# Mutational analysis of a minibinder against a Haloplanus TrkA family protein

The target was a TrkA family potassium uptake protein from Haloplanus.

Target sequence: MKIRSLRRSTDETTDDGSGVDFCVLGGGPVAAAIARSLHADGHLVTAVDEGSDGAADHRVVRGDPTDLQQLAAADIGDGSTVIVATPRDERNLLLAQLVRTHFGVADVVVRVNDPDRHDVVAAAGHDPFCVSTALSTALVDELTRPVRENA

Starting binder sequence: SDEEILKIFKERLEKGAEVAKKKNNEELLEEAYEFQLEAFKLYAEEHDFEEEEVEDFEKELKEIFEKAMKQ

Predicted complex (target, then binder):
Amino acid sequence: MKIRSLRRSTDETTDDGSGVDFCVLGGGPVAAAIARSLHADGHLVTAVDEGSDGAADHRVVRGDPTDLQQLAAADIGDGSTVIVATPRDERNLLLAQLVRTHFGVADVVVRVNDPDRHDVVAAAGHDPFCVSTALSTALVDELTRPVRENA
Amino acid sequence: SDEEILKIFKERLEKGAEVAKKKNNEELLEEAYEFQLEAFKLYAEEHDFEEEEVEDFEKELKEIFEKAMKQ
């Protein structure tokens, strides 16, 4: 009775054509690592990046993410999480504001490179994620684990 | 549109200024103004705004900043 539909299953896992689970904006090693990790966890991911960095298993839209037509190609939907992850904090602020306004996405995480800008981003009503804080926390946690050979 | 996006720069500055004033943090208010101004200049450059358009909108952001500083 059903051909069941891998087609049908795919449609049911996407929310009425809503688009990707995650969209990662920006280039560079941090953005690429985020996109790869989310994809490896089984999520549907698009990255938007001006540069080409070789093979990726997830979809990549090449272009300037501040160009709204390029963002329209990224398949961002209402249920998507957008991760703004360029190495420049002022560009990340702009991108967060564009994405929230143009696509109506409520779930936007903004990479902050300079920890002194964390509070400024939060005060503007965005959800900052400071990479230097995350790195230091992860490193300290690793160094203070009771049993290192036991991952 | 450009008009909708320019409105967002103002709204986000107003929100940041409100937070900074509640914290009695003048430095945060100054940084919020400067950071929004940097983001606007990047947008204006990429969208080929005329110099007069840039100057007019910079005045609007500065007015919001100066009003917040007086409160």

All structures and outcomes described here were predicted by computation, and none was measured experimentally.

## 1. Q36→E

In the starting design, the first baseline, Q36 on the binder's second helix hydrogen-bonded to target Q97. Replacing it with glutamate was predicted to impair binding severely. No reliable pose emerged, perhaps because glutamate introduces a charge and cannot donate a hydrogen bond as the amide can.

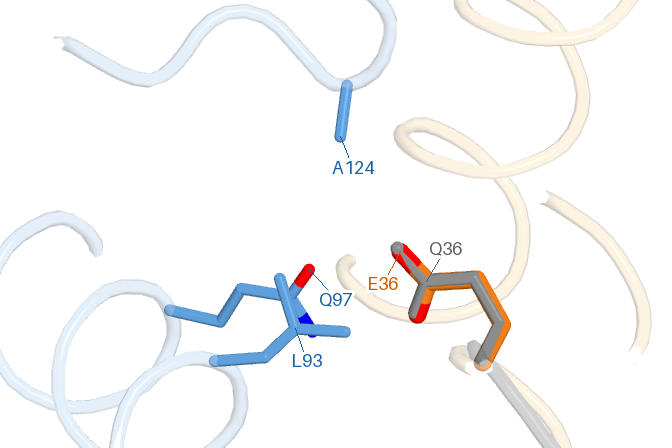
Q36→E overlaid on the earlier pose near target L93, Q97 and A124, with the old side chain gray, the new one orange and target residues blue. Here and below, any dashes link polar atoms that lie close in one sampled model; a bond that most other predictions lack is treated as absent in the text.

## 2. K15→S + V19→I

On the binder's first helix, K15 lay against target A124 and G125, and V19 against A123. The mutant ranked worse. Isoleucine preserved the A123 contact while serine only grazed that residue, so losing lysine's reach was the likelier cause.

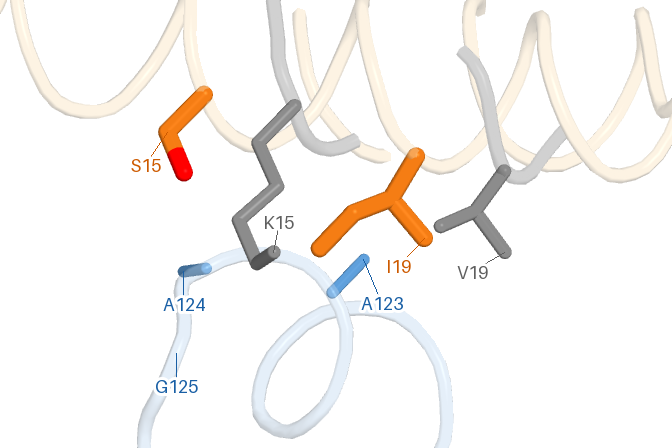
K15→S + V19→I beside target A123, A124 and G125.

## 3. F35→Y

Binder F35, on the second helix, nestled among target D89, E90, L93, R117 and V120. Predicted binding was weaker with tyrosine. It retained all five neighbors and added a hydrogen bond to the D89 backbone, which may not have repaid the cost of accommodating a hydroxyl.

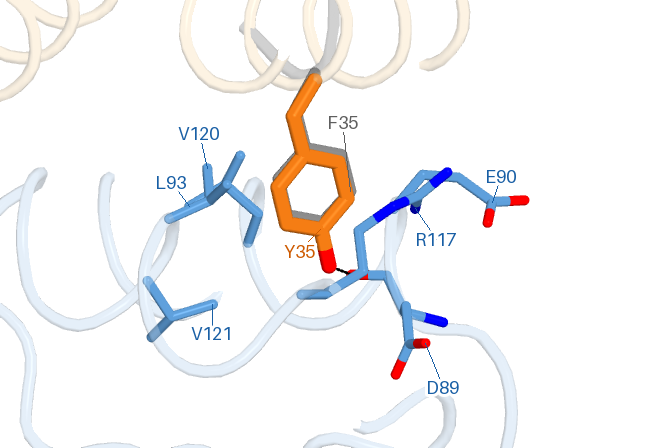
F35→Y among target D89, E90, L93, R117 and V120.

## 4. V19→M + E46→S

Binder V19 touched target A123, while E46, on the second helix, hydrogen-bonded to T66 and formed a salt bridge with R91 close to the like-charged D64. Predicted binding was essentially unchanged, and the baseline was kept. Methionine still met A123, whereas serine merely brushed T66. Relief from D64 repulsion may have offset the lost bonds.

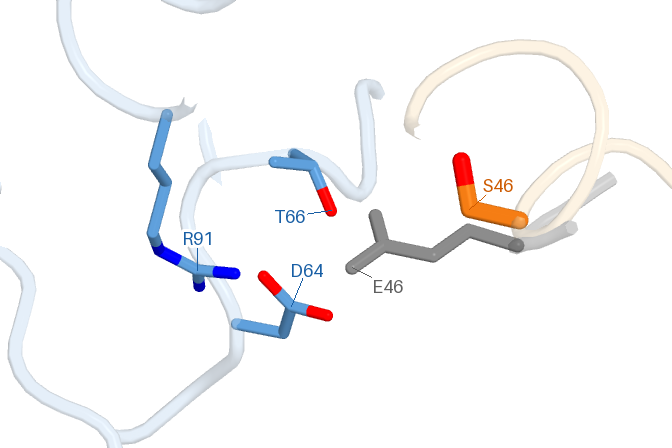
E46→S near target D64, T66 and R91.

## 5. Q36→M

Methionine replaced the binder glutamine that hydrogen-bonded to target Q97. The mutation was computed to be highly unfavorable. M36 rested against L93 instead, suggesting that nonpolar contact could not substitute for the polar bond.

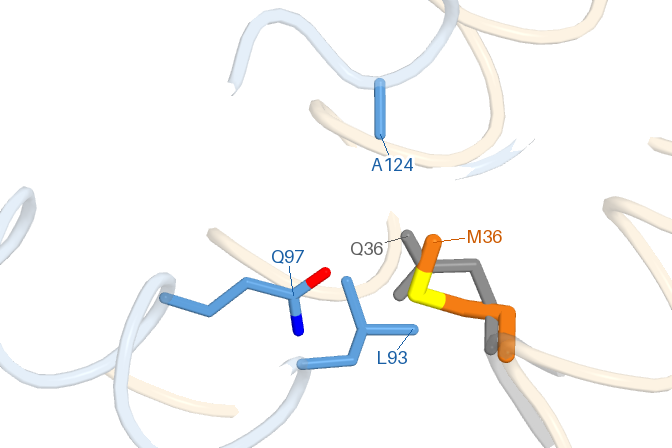
Q36→M near target L93, Q97 and A124.

## 6. R12→N

Binder R12, on the first helix, contacted target Q97, A124 and H126 and hydrogen-bonded to the A124 backbone, despite lying near the positive R100. With asparagine, predicted binding was much weaker. Only the Q97 contact survived, while binder K15 lost G125 and G16 lost its backbone hydrogen bond with A123. Arginine's length probably helped secure this stretch of helix.

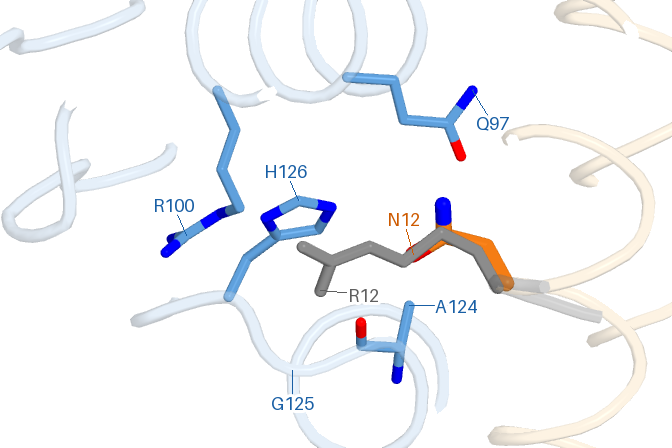
R12→N with target Q97, R100, A124 and H126.

## 7. Q36→Y

Here an aromatic ring took the place of binder Q36, the hydrogen-bonding partner of target Q97. The mutant ranked far worse. Tyrosine lay against L93 and Q97 without that bond. Binder F9 and A32 gained contacts, but R12, K15 and G16 each lost one, suggesting that the ring also disturbed the first helix.

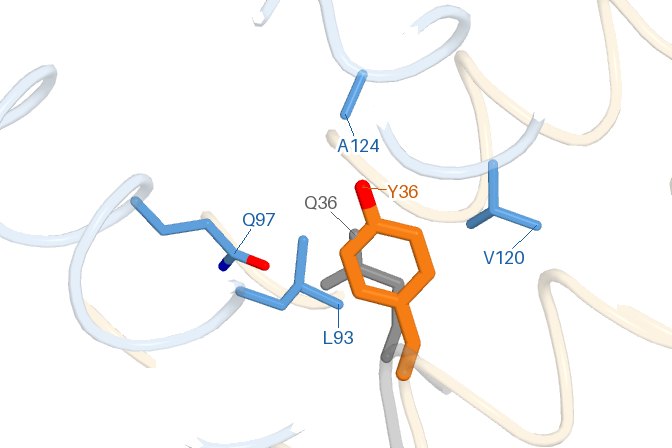
Q36→Y near target L93, Q97, V120 and A124.

## 8. F35→L + E46→K

Binder F35 occupied the site around target L93 and V120, and E46 bonded to T66 and R91 beside the acidic D64. Together the mutations were predicted to improve binding greatly, and this mutant became the baseline. Leucine kept all five of phenylalanine's neighbors, and lysine exchanged glutamate's interactions for a salt bridge with D64. Binder I5, Q36 and E38 gained contacts with Q97, L93 and E90, respectively. Closer seating and better charge pairing were both plausible, but neither mutation was tested alone.

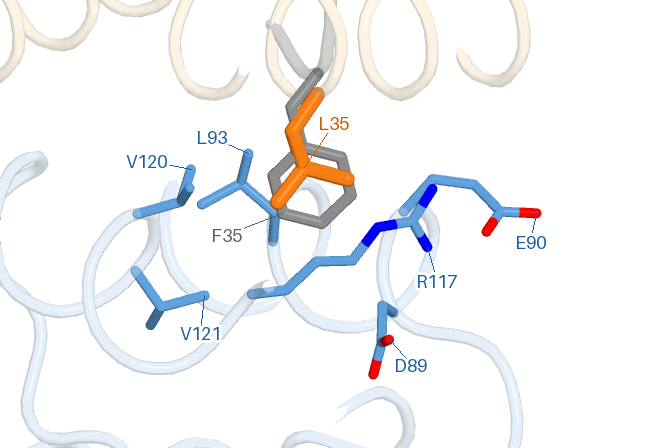
F35→L among target D89, E90, L93, R117 and V120.

## 9. I8→Y

Binder I8, on the first helix, rested on target Q97 and T101. Tyrosine was computed to be favorable and joined L35 and K46 in the baseline. Its ring extended the contact to R100, while binder R12 no longer lay near R100 or touched H126. Broader packing and reduced repulsion between the arginines may both have helped.

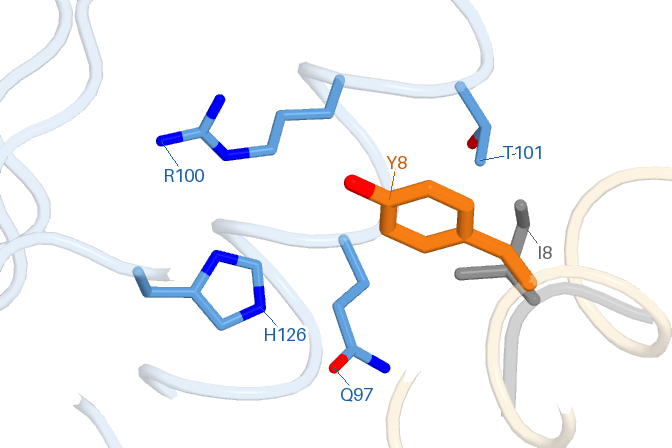
I8→Y with target Q97, R100, T101 and H126.

## 10. G16→V + A39→S

Binder G16 made a backbone hydrogen bond with target A123, and A39, on the second helix, sat against L93 and L94. The pair was predicted to impair binding sharply. Neither new residue held a stable contact, and binder F9 and K15 lost theirs. Added bulk at 16 or a hydroxyl facing the leucines could have been responsible.

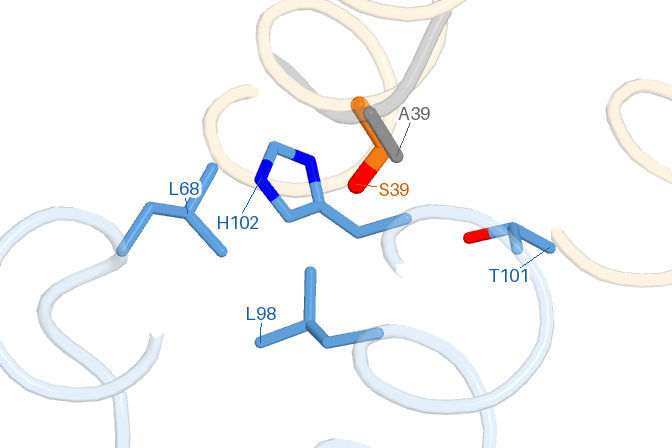
A39→S with target L68, L98, T101 and H102, the old binder overlaid on the new pose.

## 11. G16→V

Valine alone replaced the binder glycine bonded to the backbone of target A123. This mutant ranked far worse than the baseline. V16 touched V120, A123 and A124, but the backbone bond disappeared and the pose shifted, breaking binder contacts from S1 to H102 and from I5 to Q97 and L98. New hydrogen bonds from Y8 did not compensate. Glycine probably allowed an approach too close for valine.

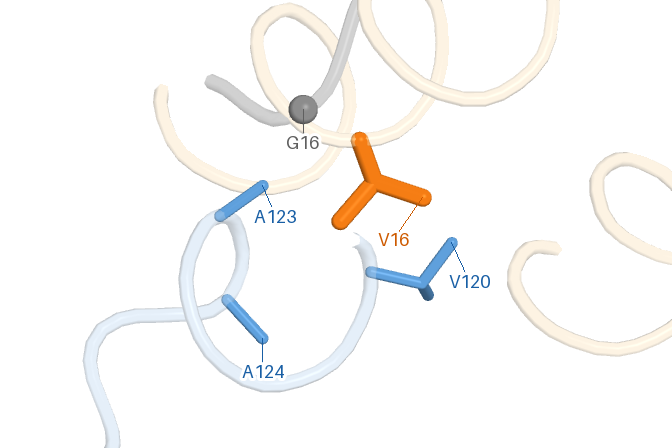
G16→V against target V120, A123 and A124.

## 12. Y8→S + K15→W

Binder Y8 covered target Q97, R100 and T101, while K15 lay along A124 and G125. Predicted binding was weaker after the double mutation. Both replacements made only glancing contacts, and binder R12 returned to H126 and the like-charged R100. Either lost packing or renewed repulsion could have contributed.

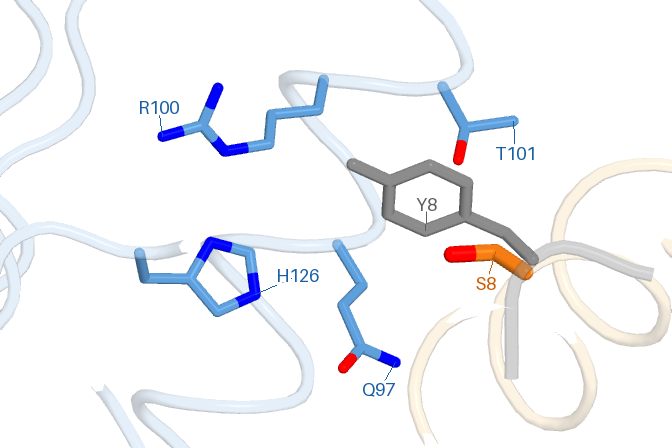
Y8→S near target Q97, R100, T101 and H126.

## 13. L35→G

Binder L35 contacted target D89, E90, L93, R117 and V120. Removing its side chain was computed to be strongly unfavorable. Glycine scarcely reached L93, and binder Q36 and L42 lost L93 and L94, respectively. The site apparently needed a substantial nonpolar occupant.

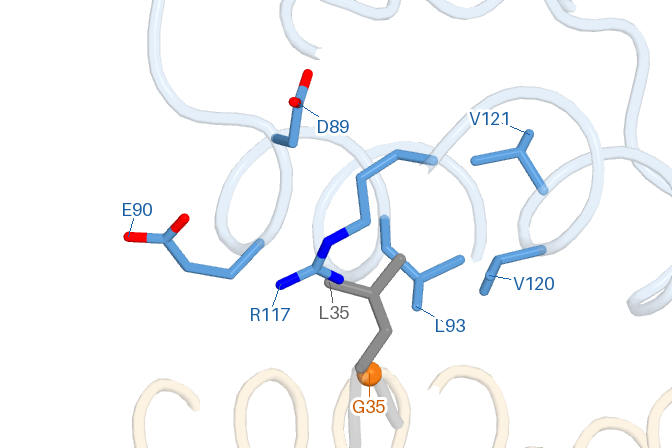
L35→G among target D89, E90, L93, R117 and V120.

## 14. S1→V + L42→Q

In the baseline, the binder's N-terminal S1 made a backbone hydrogen bond to target H102, and L42, on the second helix, lay against R91 and L94. The mutant ranked worse. Valine had no persistent contact, glutamine kept both neighbors, and binder F9 lost L94 while I5 gained T101. The missing terminal bond or greater polarity beside L94 might explain the decline.

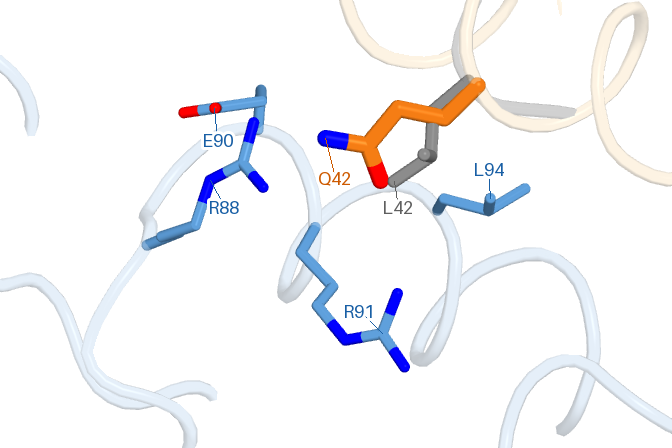
L42→Q near target R88, E90, R91 and L94.

## 15. R12→Y + L42→R

Binder R12 touched target Q97 and hydrogen-bonded to the A124 backbone, while L42 met R91 and L94. Predicted binding was far weaker. In a shifted pose, tyrosine lay against L93, V120, V121 and A124 without the hydrogen bond, and the new arginine approached the positive R88. Binder K15, G16 and V19 lost contacts. The missing bond and the repulsion were both plausible causes.

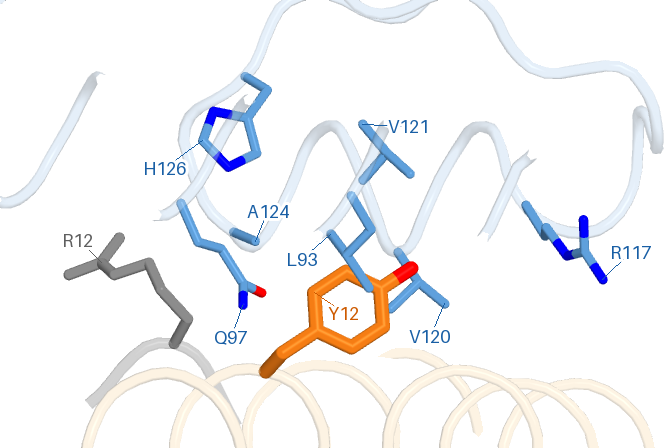
R12→Y with target L93, V120, V121 and A124.

## 16. R12→T

Threonine replaced the binder arginine that spanned target Q97 and A124. It was predicted to impair binding markedly. T12 hydrogen-bonded to Q97 and touched A124, but binder Y8 and K15 lost contacts, and a new salt bridge from binder K23 to target D119 did not compensate. Like asparagine and tyrosine, threonine lacked the bond to the A124 backbone, pointing to its importance.

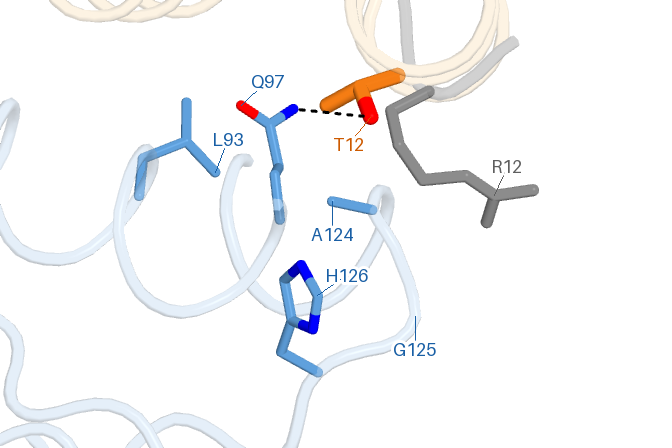
R12→T near target Q97, A124, G125 and H126.

## 17. S1→L + A39→K

Binder S1 hydrogen-bonded to target H102, and A39 faced L93 and L94. This combination was computed to be very unfavorable. No dependable pose was obtained. A long, charged lysine against two leucines seemed the likelier problem, although the terminal mutation could not be excluded.

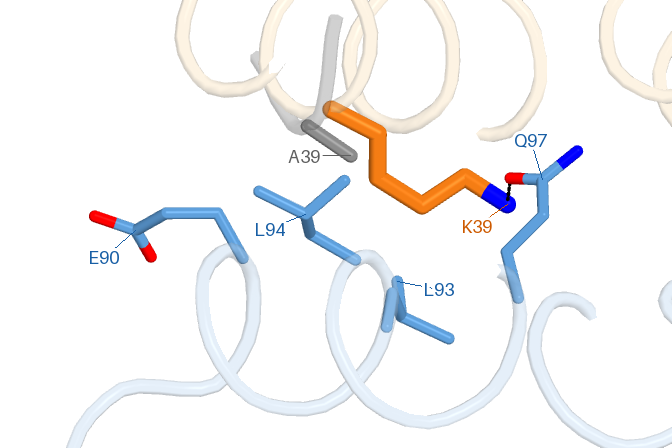
A39→K near target E90, L93, L94 and Q97.

## 18. F9→L + L42→F

Binder F9, on the first helix, shared target L94 with L42, which also touched R91. The mutant ranked much worse. L9 met Q97 instead of L94, and F42 added T66 to the existing contacts. Binder Y8, G16 and Q36 each lost an interaction, suggesting that redistributing bulk around L94 unsettled the wider interface.

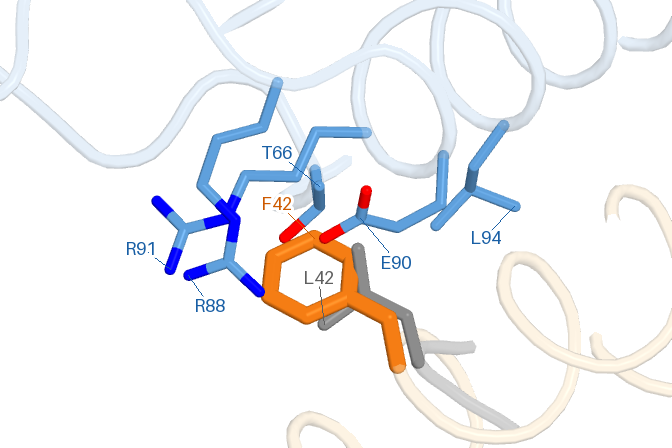
L42→F with target T66, R91 and L94.

## 19. F9→M

Methionine replaced binder F9 at its contact with target L94. Predicted binding was about the same, and the baseline was retained. M9 only skimmed L94 and Q97, while binder R12 lost Q97 and Q36 lost L93. The contacts did not explain this tolerance.

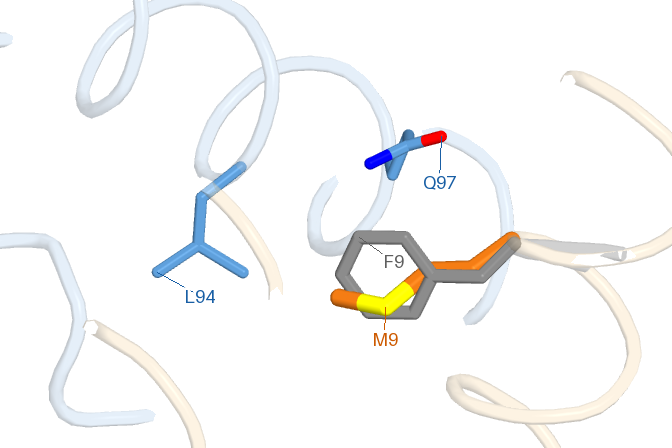
F9→M near target L94 and Q97.

## Final design and target preferences

The best design was mutant 9, carrying I8→Y + F35→L + E46→K. It ranked far better than the start, with a confidently predicted interface.

Final binder sequence: SDEEILKYFKERLEKGAEVAKKKNNEELLEEAYELQLEAFKLYAEKHDFEEEEVEDFEKELKEIFEKAMKQ

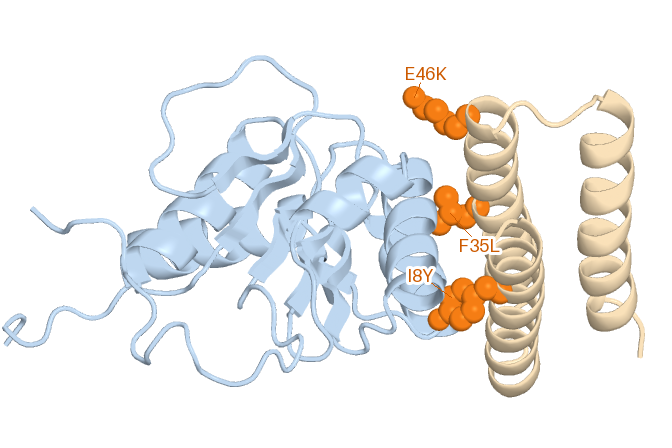
The final complex, with the target pale blue, the binder pale orange and side chains differing from the start as orange spheres.

The predictions favored an interface built on binder positions 12, 16, 35 and 36: arginine reaching the backbone of target A124, glycine close against A123, a nonpolar side chain beside L93 and V120, and glutamine hydrogen-bonded to Q97. Tyrosine was preferred to isoleucine at binder position 8, across target Q97, R100 and T101. Leucine at 35 and lysine at 46, opposite target D64, were favored as a pair.

Evidence from double mutants more tentatively supported keeping binder S1, K15, A39 and L42, the last two facing target L94. Methionine was tolerated at position 9, and at 19 alongside E46→S. The predictions argued against replacing R12 or Q36, adding bulk at 16, and either emptying position 35 or giving it a hydroxyl, and they cautioned against polar or charged residues at 39 and 42. Extra contacts were not enough when the existing hydrogen bonds to Q97, A123 or A124 were sacrificed.